# Shaping a nanobody against a CHRD domain protein

The target is a CHRD domain-containing protein from Oxalobacteraceae, and the sequence shown may be just one domain of it.

Target sequence: MTGCGMMEKVGLGGSKPTTTTLSGANEVPAVTTKASGKSTITVADDRTVSGSVIIDDMVATAAHIHRGASGQNGPVMIPLSKTSDKVFSVPANTRLTDAQYADYKAGNLYVNVHSTAHPAGEIRVQLKP

The binder is a 116-residue nanobody with three variable loops, CDR1, CDR2 and CDR3.

Starting sequence: QVQLQESGGGLVQAGGSLRLSCAASGNISSIVWVGWYRQAPGKEREFVAGIYRTITAYADSVKGRFTISRDNAKNTVYLQMNSLKPEDTAVYYCAAADFSLPIKYWGQGTQVTVSS

The predicted pose of the binder on its target:
Amino acid sequence: MTGCGMMEKVGLGGSKPTTTTLSGANEVPAVTTKASGKSTITVADDRTVSGSVIIDDMVATAAHIHRGASGQNGPVMIPLSKTSDKVFSVPANTRLTDAQYADYKAGNLYVNVHSTAHPAGEIRVQLKP
Amino acid sequence: QVQLQESGGGLVQAGGSLRLSCAASGNISSIVWVGWYRQAPGKEREFVAGIYRTITAYADSVKGRFTISRDNAKNTVYLQMNSLKPEDTAVYYCAAADFSLPIKYWGQGTQVTVSS
């Protein structure tokens, strides 16, 4: 079903996987760090959540999806599972509530990765609807 | 509520050592991270060291000289400060968090003064 680019947008449901970059510049307040990450986290039209964050150049203590707009911090919504030394994954069978899905569509969900030097988070990116 | 009480600060000559303690009390079961910050006059508060389980982190300026450790039986985190320099002079604050929120608890601070 899914095509990309300037080729026709098909109106049928489902989310496409996206890859976004986590960086310290996106933290609030911004964090100066060499660490980076890539997110493939996907929220489907049926509100299921899947995907992972892969990190580089840091030692992580935890990773979460949080509720919060760009420029704001907010509470943990979904803890990610560490599935390897550098990978944190959305737990199986994760589904958003209607309110959480509305926040997702408004751009008010983010994922970040915490470290011992940065307990509130070292690298971050908003989830794109 | 969680209370953090620092102790062990004082005056010491350059090259000397001090050990700071941060005793935690109250509803401490949710606390997973404890760390030390410091603030010198006219400067911003800066990270010194932190501990999560067995994972430690240090500011570059103190790495190799300072060691953070935890005694879970006493609910106390220590900062062993060796080879002290006048530049280490500051008020040292204990801080605690869970990883779902910003740093939530701060101690009152303890003064460390390193004379040349």
């Amino acid at each position: 079903m899914t095509g990309c680019g300037m080729m026709e947008k098909v109106g049928l449901g489902g989310s496409k996987p996206t890859t976004t970059t986590l960086s310290g510049a996106n933290e609030v307040p911004a964090v100066t760090t060499k660490a980076s990450g890539k997110s493939t986290i996907t929220v489907a039209d049926d509100r299921t959540v899947s995907g992972s964050v892969i990190i580089d150049d840091m030692v992580a203590t935890a990773a979460h999806i949080h509720r919060g707009a760009s420029g704001q911090n907010g509470p943990v919504m979904i803890p990610l599972s560490k599935t390897s030394d550098k990978v944190f994954s959305v737990p199986a069978n994760t589904r958003l509530t209607d309110a959480q899905y509305a926040d997702y569509k408004a751009g008010n969900l983010y994922v970040n990765v915490h470290s011992t030097a940065h307990p509130a988070g070292e690298i971050r990116v908003q989830l794109k609807p | 509520q969680v209370q953090l009480q620092e102790s062990g600060g004082g005056l010491v000559q350059a090259g000397g050592s001090l050990r700071l303690s941060c005793a935690a009390s109250g509803n401490i079961s949710s606390i997973v991270w404890v760390g030390w910050y410091r603030q010198a006059p006219g400067k911003e508060r800066e990270f010194v060291a932190g501990i999560y389980r067995t994972i430690t982190a240090y500011a570059d300026s103190v790495k190799g000289r300072f060691t953070i450790s935890r005694d879970n039986a006493k609910n106390t985190v220590y900062l062993q400060m060796n080879s002290l320099k006048p530049e280490d002079t500051a008020v040292y604050y204990c801080a605690a968090a869970d990883f779902s929120l910003p740093i939530k608890y701060w101690g009152q601070g303890t003064q460390v003064t390193v004379s040349s």

The site spans the target's strand residues Thr61, Ala62, His64, His66 and His114, and its loop residues 59–60, 75–76, 116–117 and 119–120. Numbering runs sequentially along each chain rather than by an antibody scheme. Every structure here is a model, and every verdict on binding is a prediction drawn from it, not a measurement.

All changes are made in the nanobody, and each variant is built on and compared with the running best. At first that is the starting design, which the model cannot place reliably on the target.

## Variant 1

What happens when CDR2 takes Gly50→Ala + Ile51→Thr?

Result: The pair is computed to be unfavorable. It adds a methyl group at one position and makes the next more polar, but neither design has a dependable pose from which to read a cause.

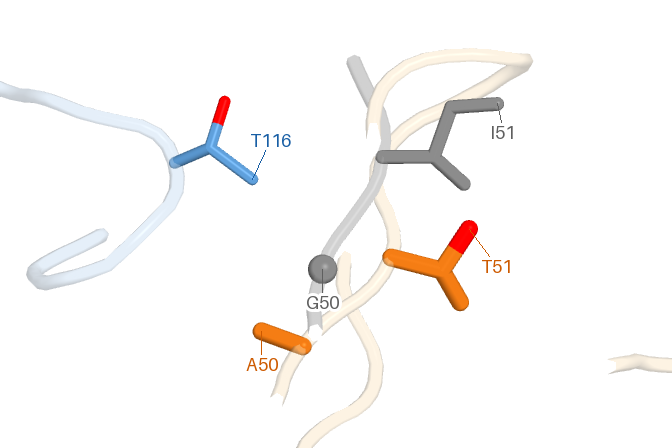
Gly50→Ala + Ile51→Thr near the target's Thr116, with old side chains gray, new ones orange and target residues blue. Here and below, any dashes link polar atoms that lie close in one sampled model; the text goes by what most predictions agree on, which may be fewer bonds.

## Variant 2

How does CDR3 respond to two more polar side chains, Phe99→His + Leu101→Lys?

Result: Predicted affinity decreases. The loop gives up hydrophobic surface, which often helps binding when buried, though with the placement still uncertain that explanation is a guess.

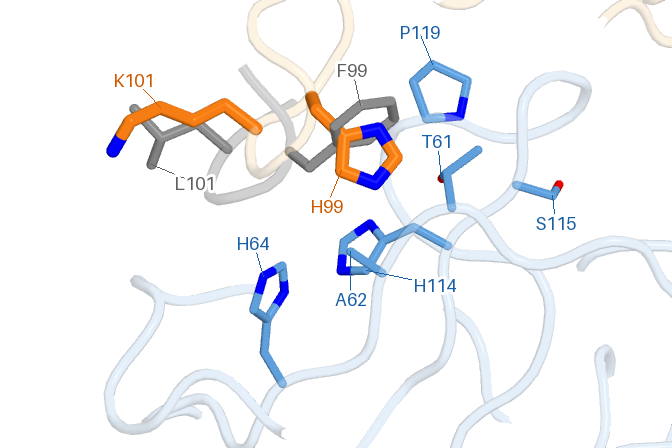
Phe99→His + Leu101→Lys, with the target's Thr61, Ala62, His64, His114 and Pro119.

## Variant 3

What does a negative charge in CDR2, Ala57→Glu, do?

Result: The predicted effect is negative. This change alone is responsible, but no trustworthy pose shows whether length or charge is the difficulty.

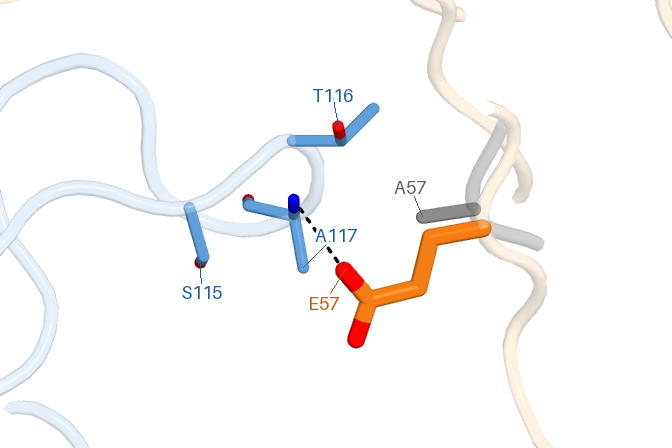
Ala57→Glu beside the target's Ser115, Thr116 and Ala117.

## Variant 4

What if CDR3's aromatic ring moves two places, through Ala97→Phe + Phe99→Thr?

Result: This variant underperforms in silico. The nanobody still has no settled position, so adding one ring cannot be judged apart from removing the other.

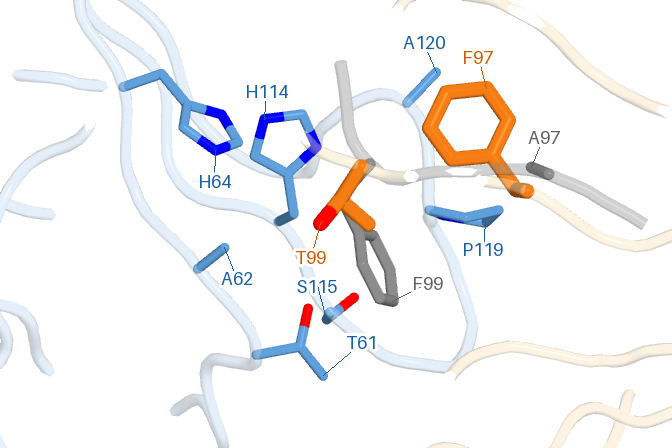
Ala97→Phe + Phe99→Thr, with target residues including Ala62, His64, His114 and Pro119.

## Variant 5

How does Phe99→Asn fare by itself in CDR3?

Result: It is inferior by the score. A small amide replaces the ring, and the docking stays too uncertain to explain the loss. The starting design remains the running best.

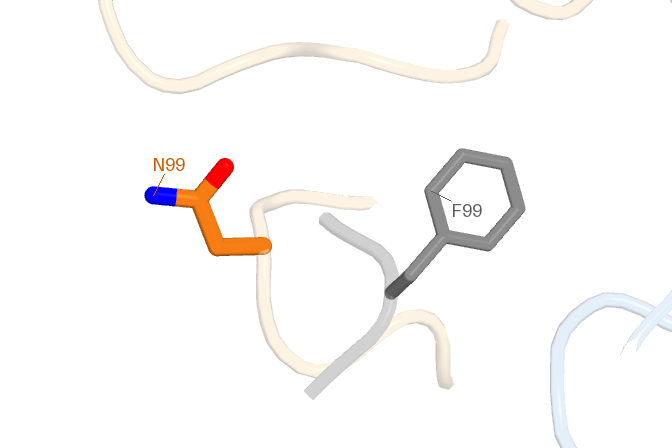
Phe99→Asn, with the old binder laid onto the new pose and no target residue near enough to draw.

## Variant 6

What follows from Leu101→Phe + Pro102→Ala in CDR3?

Result: Predicted affinity increases sharply, and a well-defined pose appears. Phe101 lies against the target's Ala62, His64 and His114, where a flat ring plausibly suits a methyl group and two imidazole rings. Ala102 makes no lasting contact, but removing proline may free the loop to present that ring, so the credit belongs to the pair. Both changes enter the running best.

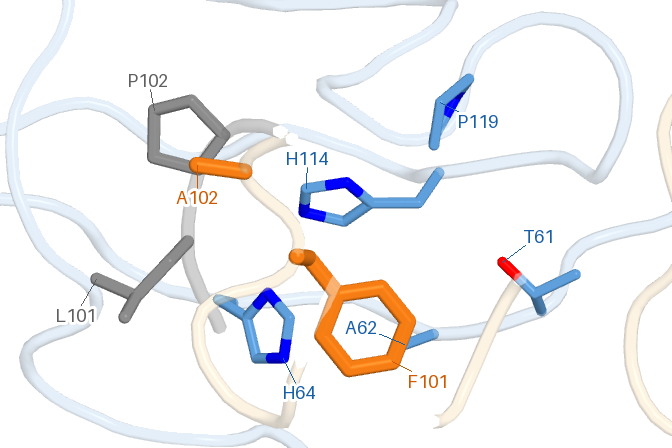
Leu101→Phe + Pro102→Ala, with the old binder laid onto the new pose, near the target's Ala62, His64 and His114.

## Variant 7

Where does Ile55→Met + Ile103→Arg, one change each in CDR2 and CDR3, lead?

Result: The predicted effect is strongly negative, and the pose becomes unreliable. Ile55 only grazes the target's Thr116 in the running best, whereas Ile103 rests on the target's Pro119. Putting a charge against that nonpolar ring is the likelier problem, although the changes are not tested apart.

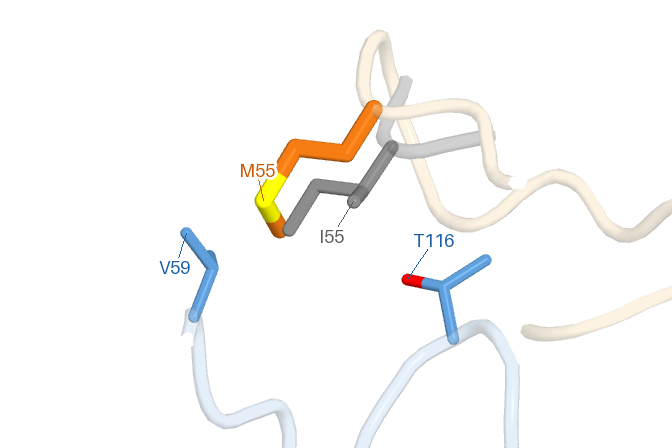
Ile55→Met near the target's Val59 and Thr116.

## Variant 8

What does CDR2 make of Tyr52→Asn + Thr56→Ile?

Result: The variant is inferior by the score. Tyr52 leans on the target's Thr61, while the shorter Asn52 only brushes Thr61 and Thr116. Position 56 stays in faint contact with the target's Thr116. The binder's Ile55 now packs against Thr61 and forms a hydrogen bond from its backbone to Thr116, apparently without making up for the missing ring.

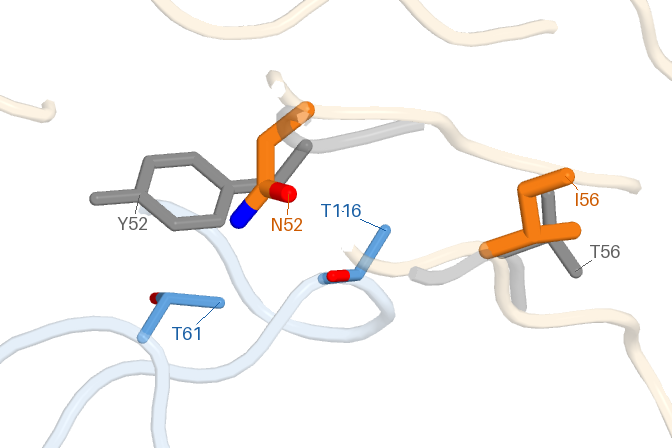
Tyr52→Asn + Thr56→Ile, with the target's Thr61 and Thr116.

## Variant 9

What comes of Trp33→Ile in CDR1 with Gly50→Gln in CDR2?

Result: The combination is computed to be highly unfavorable, and no dependable pose survives. Trp33 packs against the target's Thr116 and Pro119 and hydrogen-bonds to the Thr116 backbone. Isoleucine has neither the broad ring nor its NH donor. Glutamine may also crowd the spot where Gly50 just reaches Thr116, so either change could be responsible.

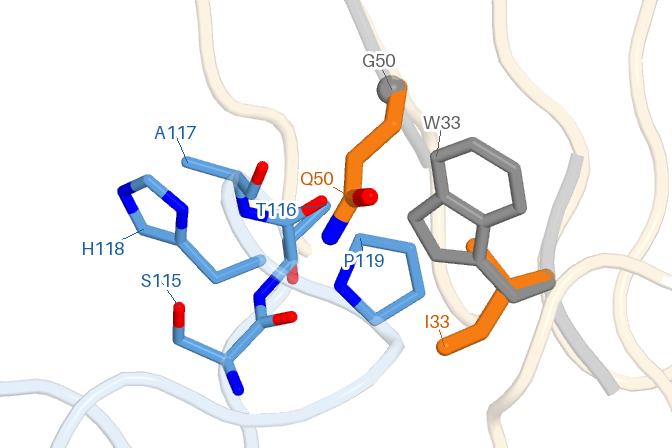
Trp33→Ile + Gly50→Gln, with the variant laid onto the earlier pose, beside target residues Ser115 through Pro119.

## Variant 10

How does Ala57→Glu + Phe101→His alter the picture across CDR2 and CDR3?

Result: Predicted affinity decreases steeply. Glu57 keeps alanine's packing on the target's Thr116 and Ala117 and adds a hydrogen bond to the Ala117 backbone. His101 retains the target's His64 and His114 and gains a backbone-to-backbone bond with Ala120, but loses Ala62. Polar groups must shed water to enter an interface, and these new bonds may not repay that cost.

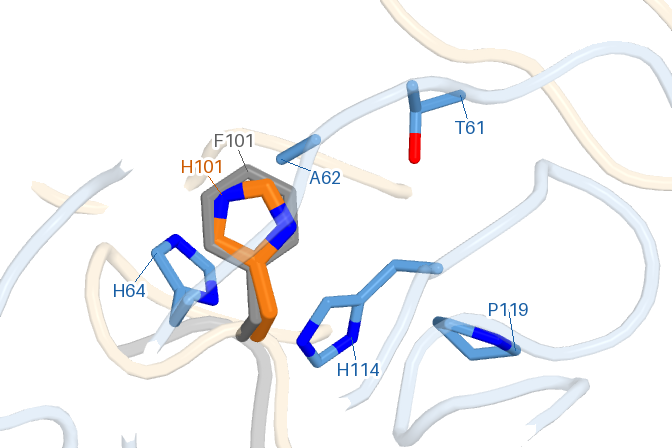
Phe101→His among the target's Thr61, Ala62, His64, His114 and Pro119.

## Variant 11

What is the effect of Gly50→Pro + Ile55→Val in CDR2?

Result: This variant underperforms badly in silico, and its placement is no longer trustworthy. Both original residues only skim the target's Thr116, so lost contacts explain little. Proline restricts the backbone and removes an amide hydrogen, which could distort this part of the nanobody.

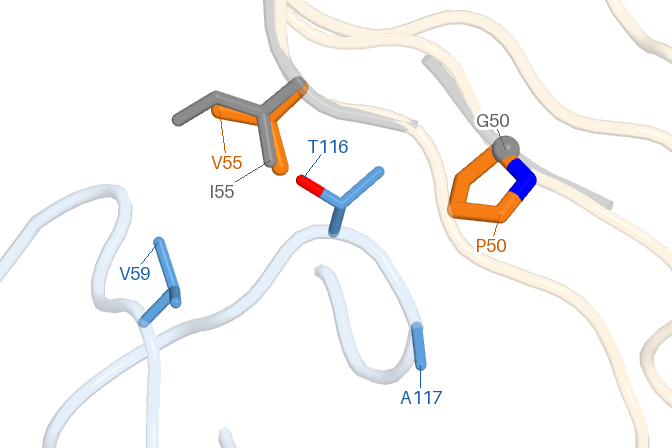
Gly50→Pro + Ile55→Val, with the variant laid onto the earlier pose, near the target's Val59, Thr116 and Ala117.

## Variant 12

And what of the neighboring CDR2 changes Ile51→Lys + Tyr52→Pro?

Result: The variant is far inferior by the score and cannot be docked with confidence. Proline removes the ring that rests on the target's Thr61. Ile51 hardly meets the target's Thr116, but this position usually faces a nanobody's core, where lysine would be costly.

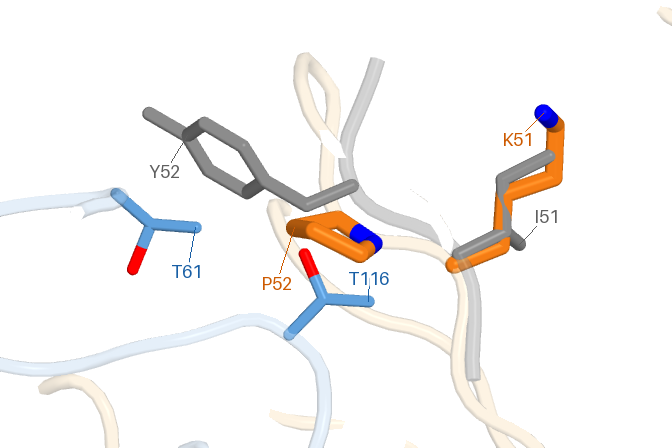
Ile51→Lys + Tyr52→Pro, with the variant laid onto the earlier pose, near the target's Thr61 and Thr116.

## Variant 13

What does the single CDR3 change Ser100→Asn do?

Result: The predicted effect is positive. Ser100 only grazes the target's Val76, whereas Asn100 packs against the target's Pro75 and hydrogen-bonds to the Val76 backbone. The longer amide seems to reach a partner that serine cannot. Asn100 joins the running best.

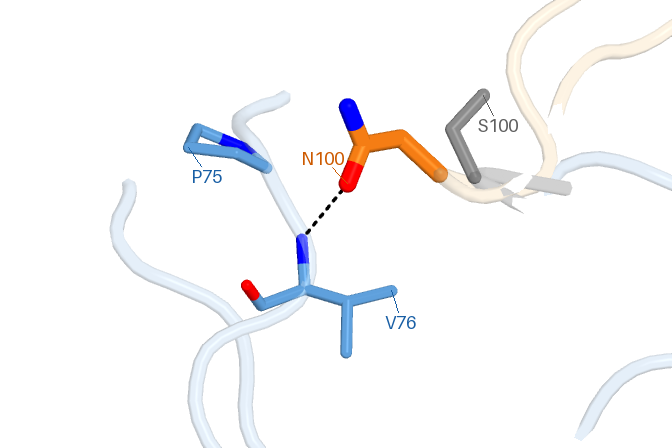
Ser100→Asn beside the target's Pro75 and Val76.

## Variant 14

How does Tyr52→Asn behave as a lone change in CDR2?

Result: Predicted affinity decreases. As in variant 8, firm packing on the target's Thr61 gives way to glancing contact with Thr61 and Thr116. This time the change is isolated, which supports the inference that tyrosine's reach and broad face matter here.

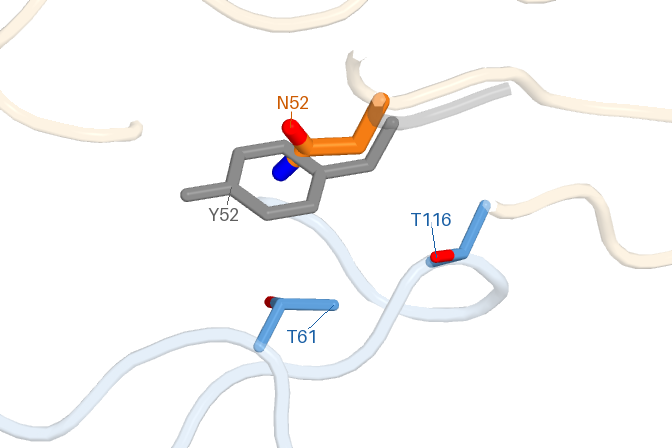
Tyr52→Asn near the target's Thr61 and Thr116.

## Variant 15

What do two acidic side chains, Ala57→Asp + Asn100→Asp, bring to CDR2 and CDR3?

Result: They are computed to be unfavorable. Asp57 still packs on the target's Thr116 but loses Ala117. Asp100 preserves both the packing on the target's Pro75 and the bond to the Val76 backbone. The lost contact may account for the decline, as may the cost of partly burying either charge.

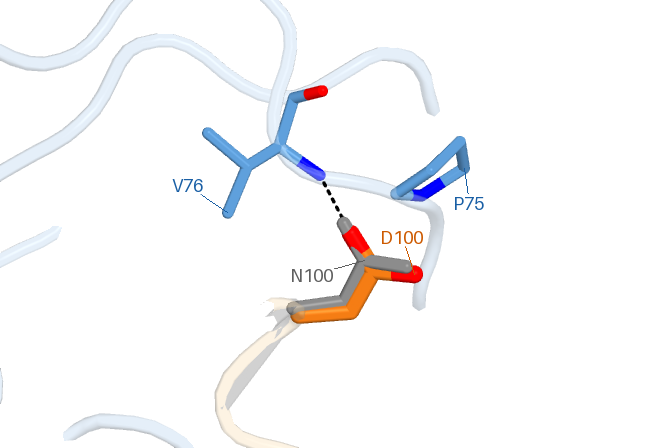
Asn100→Asp beside the target's Pro75 and Val76.

## Variant 16

What happens with Gly50→Pro in CDR2 and Ile103→Met in CDR3?

Result: The predicted effect is heavily negative, and the pose is again uncertain. The changes replace a glycine that skims the target's Thr116 and an isoleucine seated on its Pro119. Since methionine stays hydrophobic and Pro50 also appears in variant 11, proline is the stronger suspect, though it is never tested alone.

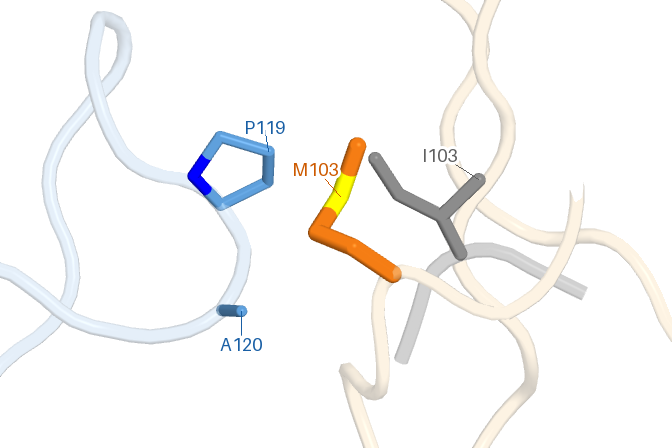
Ile103→Met near the target's Pro119 and Ala120.

## Variant 17

How does Ile55→Leu + Phe99→Glu, spanning CDR2 and CDR3, compare?

Result: It outperforms the running best in silico. Ile55 lightly touches the target's Thr61 and Thr116, and Leu55 extends that light contact to Val59 and Ala60. Glu99, like Phe99, only brushes the target's Val76. Leucine's branching may fit better, or glutamate may suit an exposed position, but such faint contacts do not settle it. Both changes are carried forward.

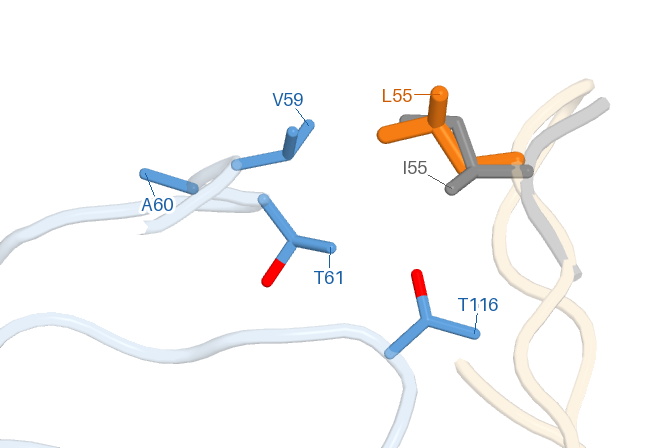
Ile55→Leu with the target's Val59, Ala60, Thr61 and Thr116.

## Variant 18

What follows from Thr54→Ser in CDR2 with Phe101→Leu in CDR3?

Result: Predicted affinity decreases greatly. Neither residue at 54 holds a contact with the target. Leu101 keeps the target's His114 but loses Ala62 and His64, and the binder's Asn100 lets go of the target's Pro75 and Val76. The Phe101 ring therefore seems both to cover its own patch and to position its neighbor, although an indirect effect of Ser54 is not excluded.

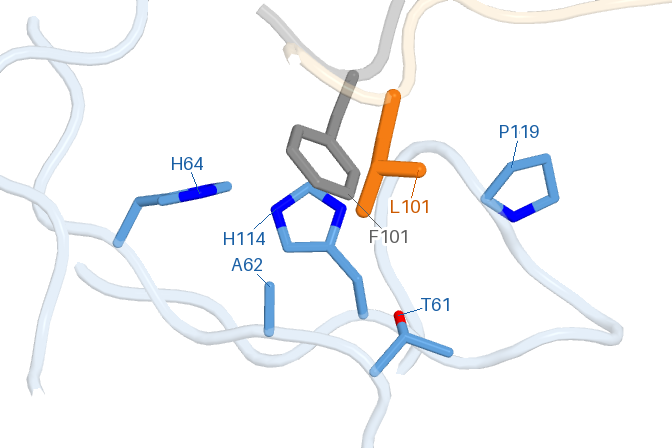
Phe101→Leu among the target's Thr61, Ala62, His64, His114 and Pro119.

## What this target wants

The best design overall is variant 17, which carries Ile55→Leu + Phe99→Glu + Ser100→Asn + Leu101→Phe + Pro102→Ala. It is far superior to the start by the score, and its interface is modeled with confidence.

Final sequence: QVQLQESGGGLVQAGGSLRLSCAASGNISSIVWVGWYRQAPGKEREFVAGIYRTLTAYADSVKGRFTISRDNAKNTVYLQMNSLKPEDTAVYYCAAADENFAIKYWGQGTQVTVSS

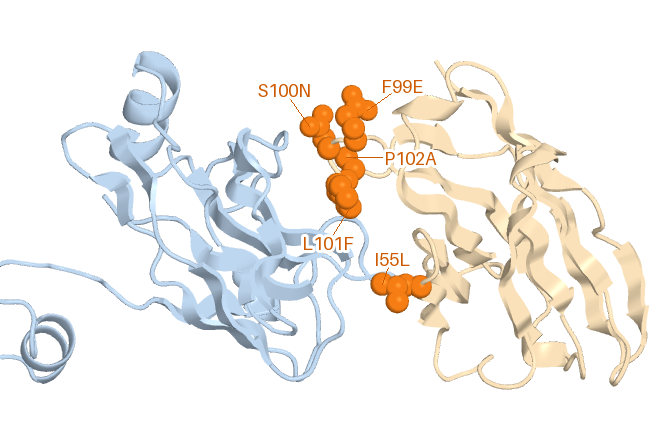
The final complex, with the target pale blue, the binder pale orange and side chains that differ from the start as orange spheres.

In CDR3, the predictions favor a nonpolar aromatic ring at 101, with Ala102 beside it, to cover the target's Ala62, His64 and His114. They favor a neutral amide at 100 to reach the target's Pro75 and the Val76 backbone, and hydrophobic Ile103 against its Pro119.

Elsewhere, the modeled interface rests on the binder's Trp33, which supplies a broad ring and a hydrogen bond at the target's Thr116 and Pro119, and on Tyr52, whose ring meets the target's Thr61. The small Ala57 fits against the target's Thr116 and Ala117, and the framework's Phe47, never varied, also packs on Ala117. Leu55 and Glu99 are favored as a pair at the margins.

The predictions argue against shrinking Tyr52 or placing an acid at 57. They also disfavor replacing Trp33, Gly50, Phe101 or Ile103, and putting proline in CDR2, although that evidence comes from paired changes. Above all, they favor keeping the nonpolar packing intact and adding hydrogen bonds only where it is preserved.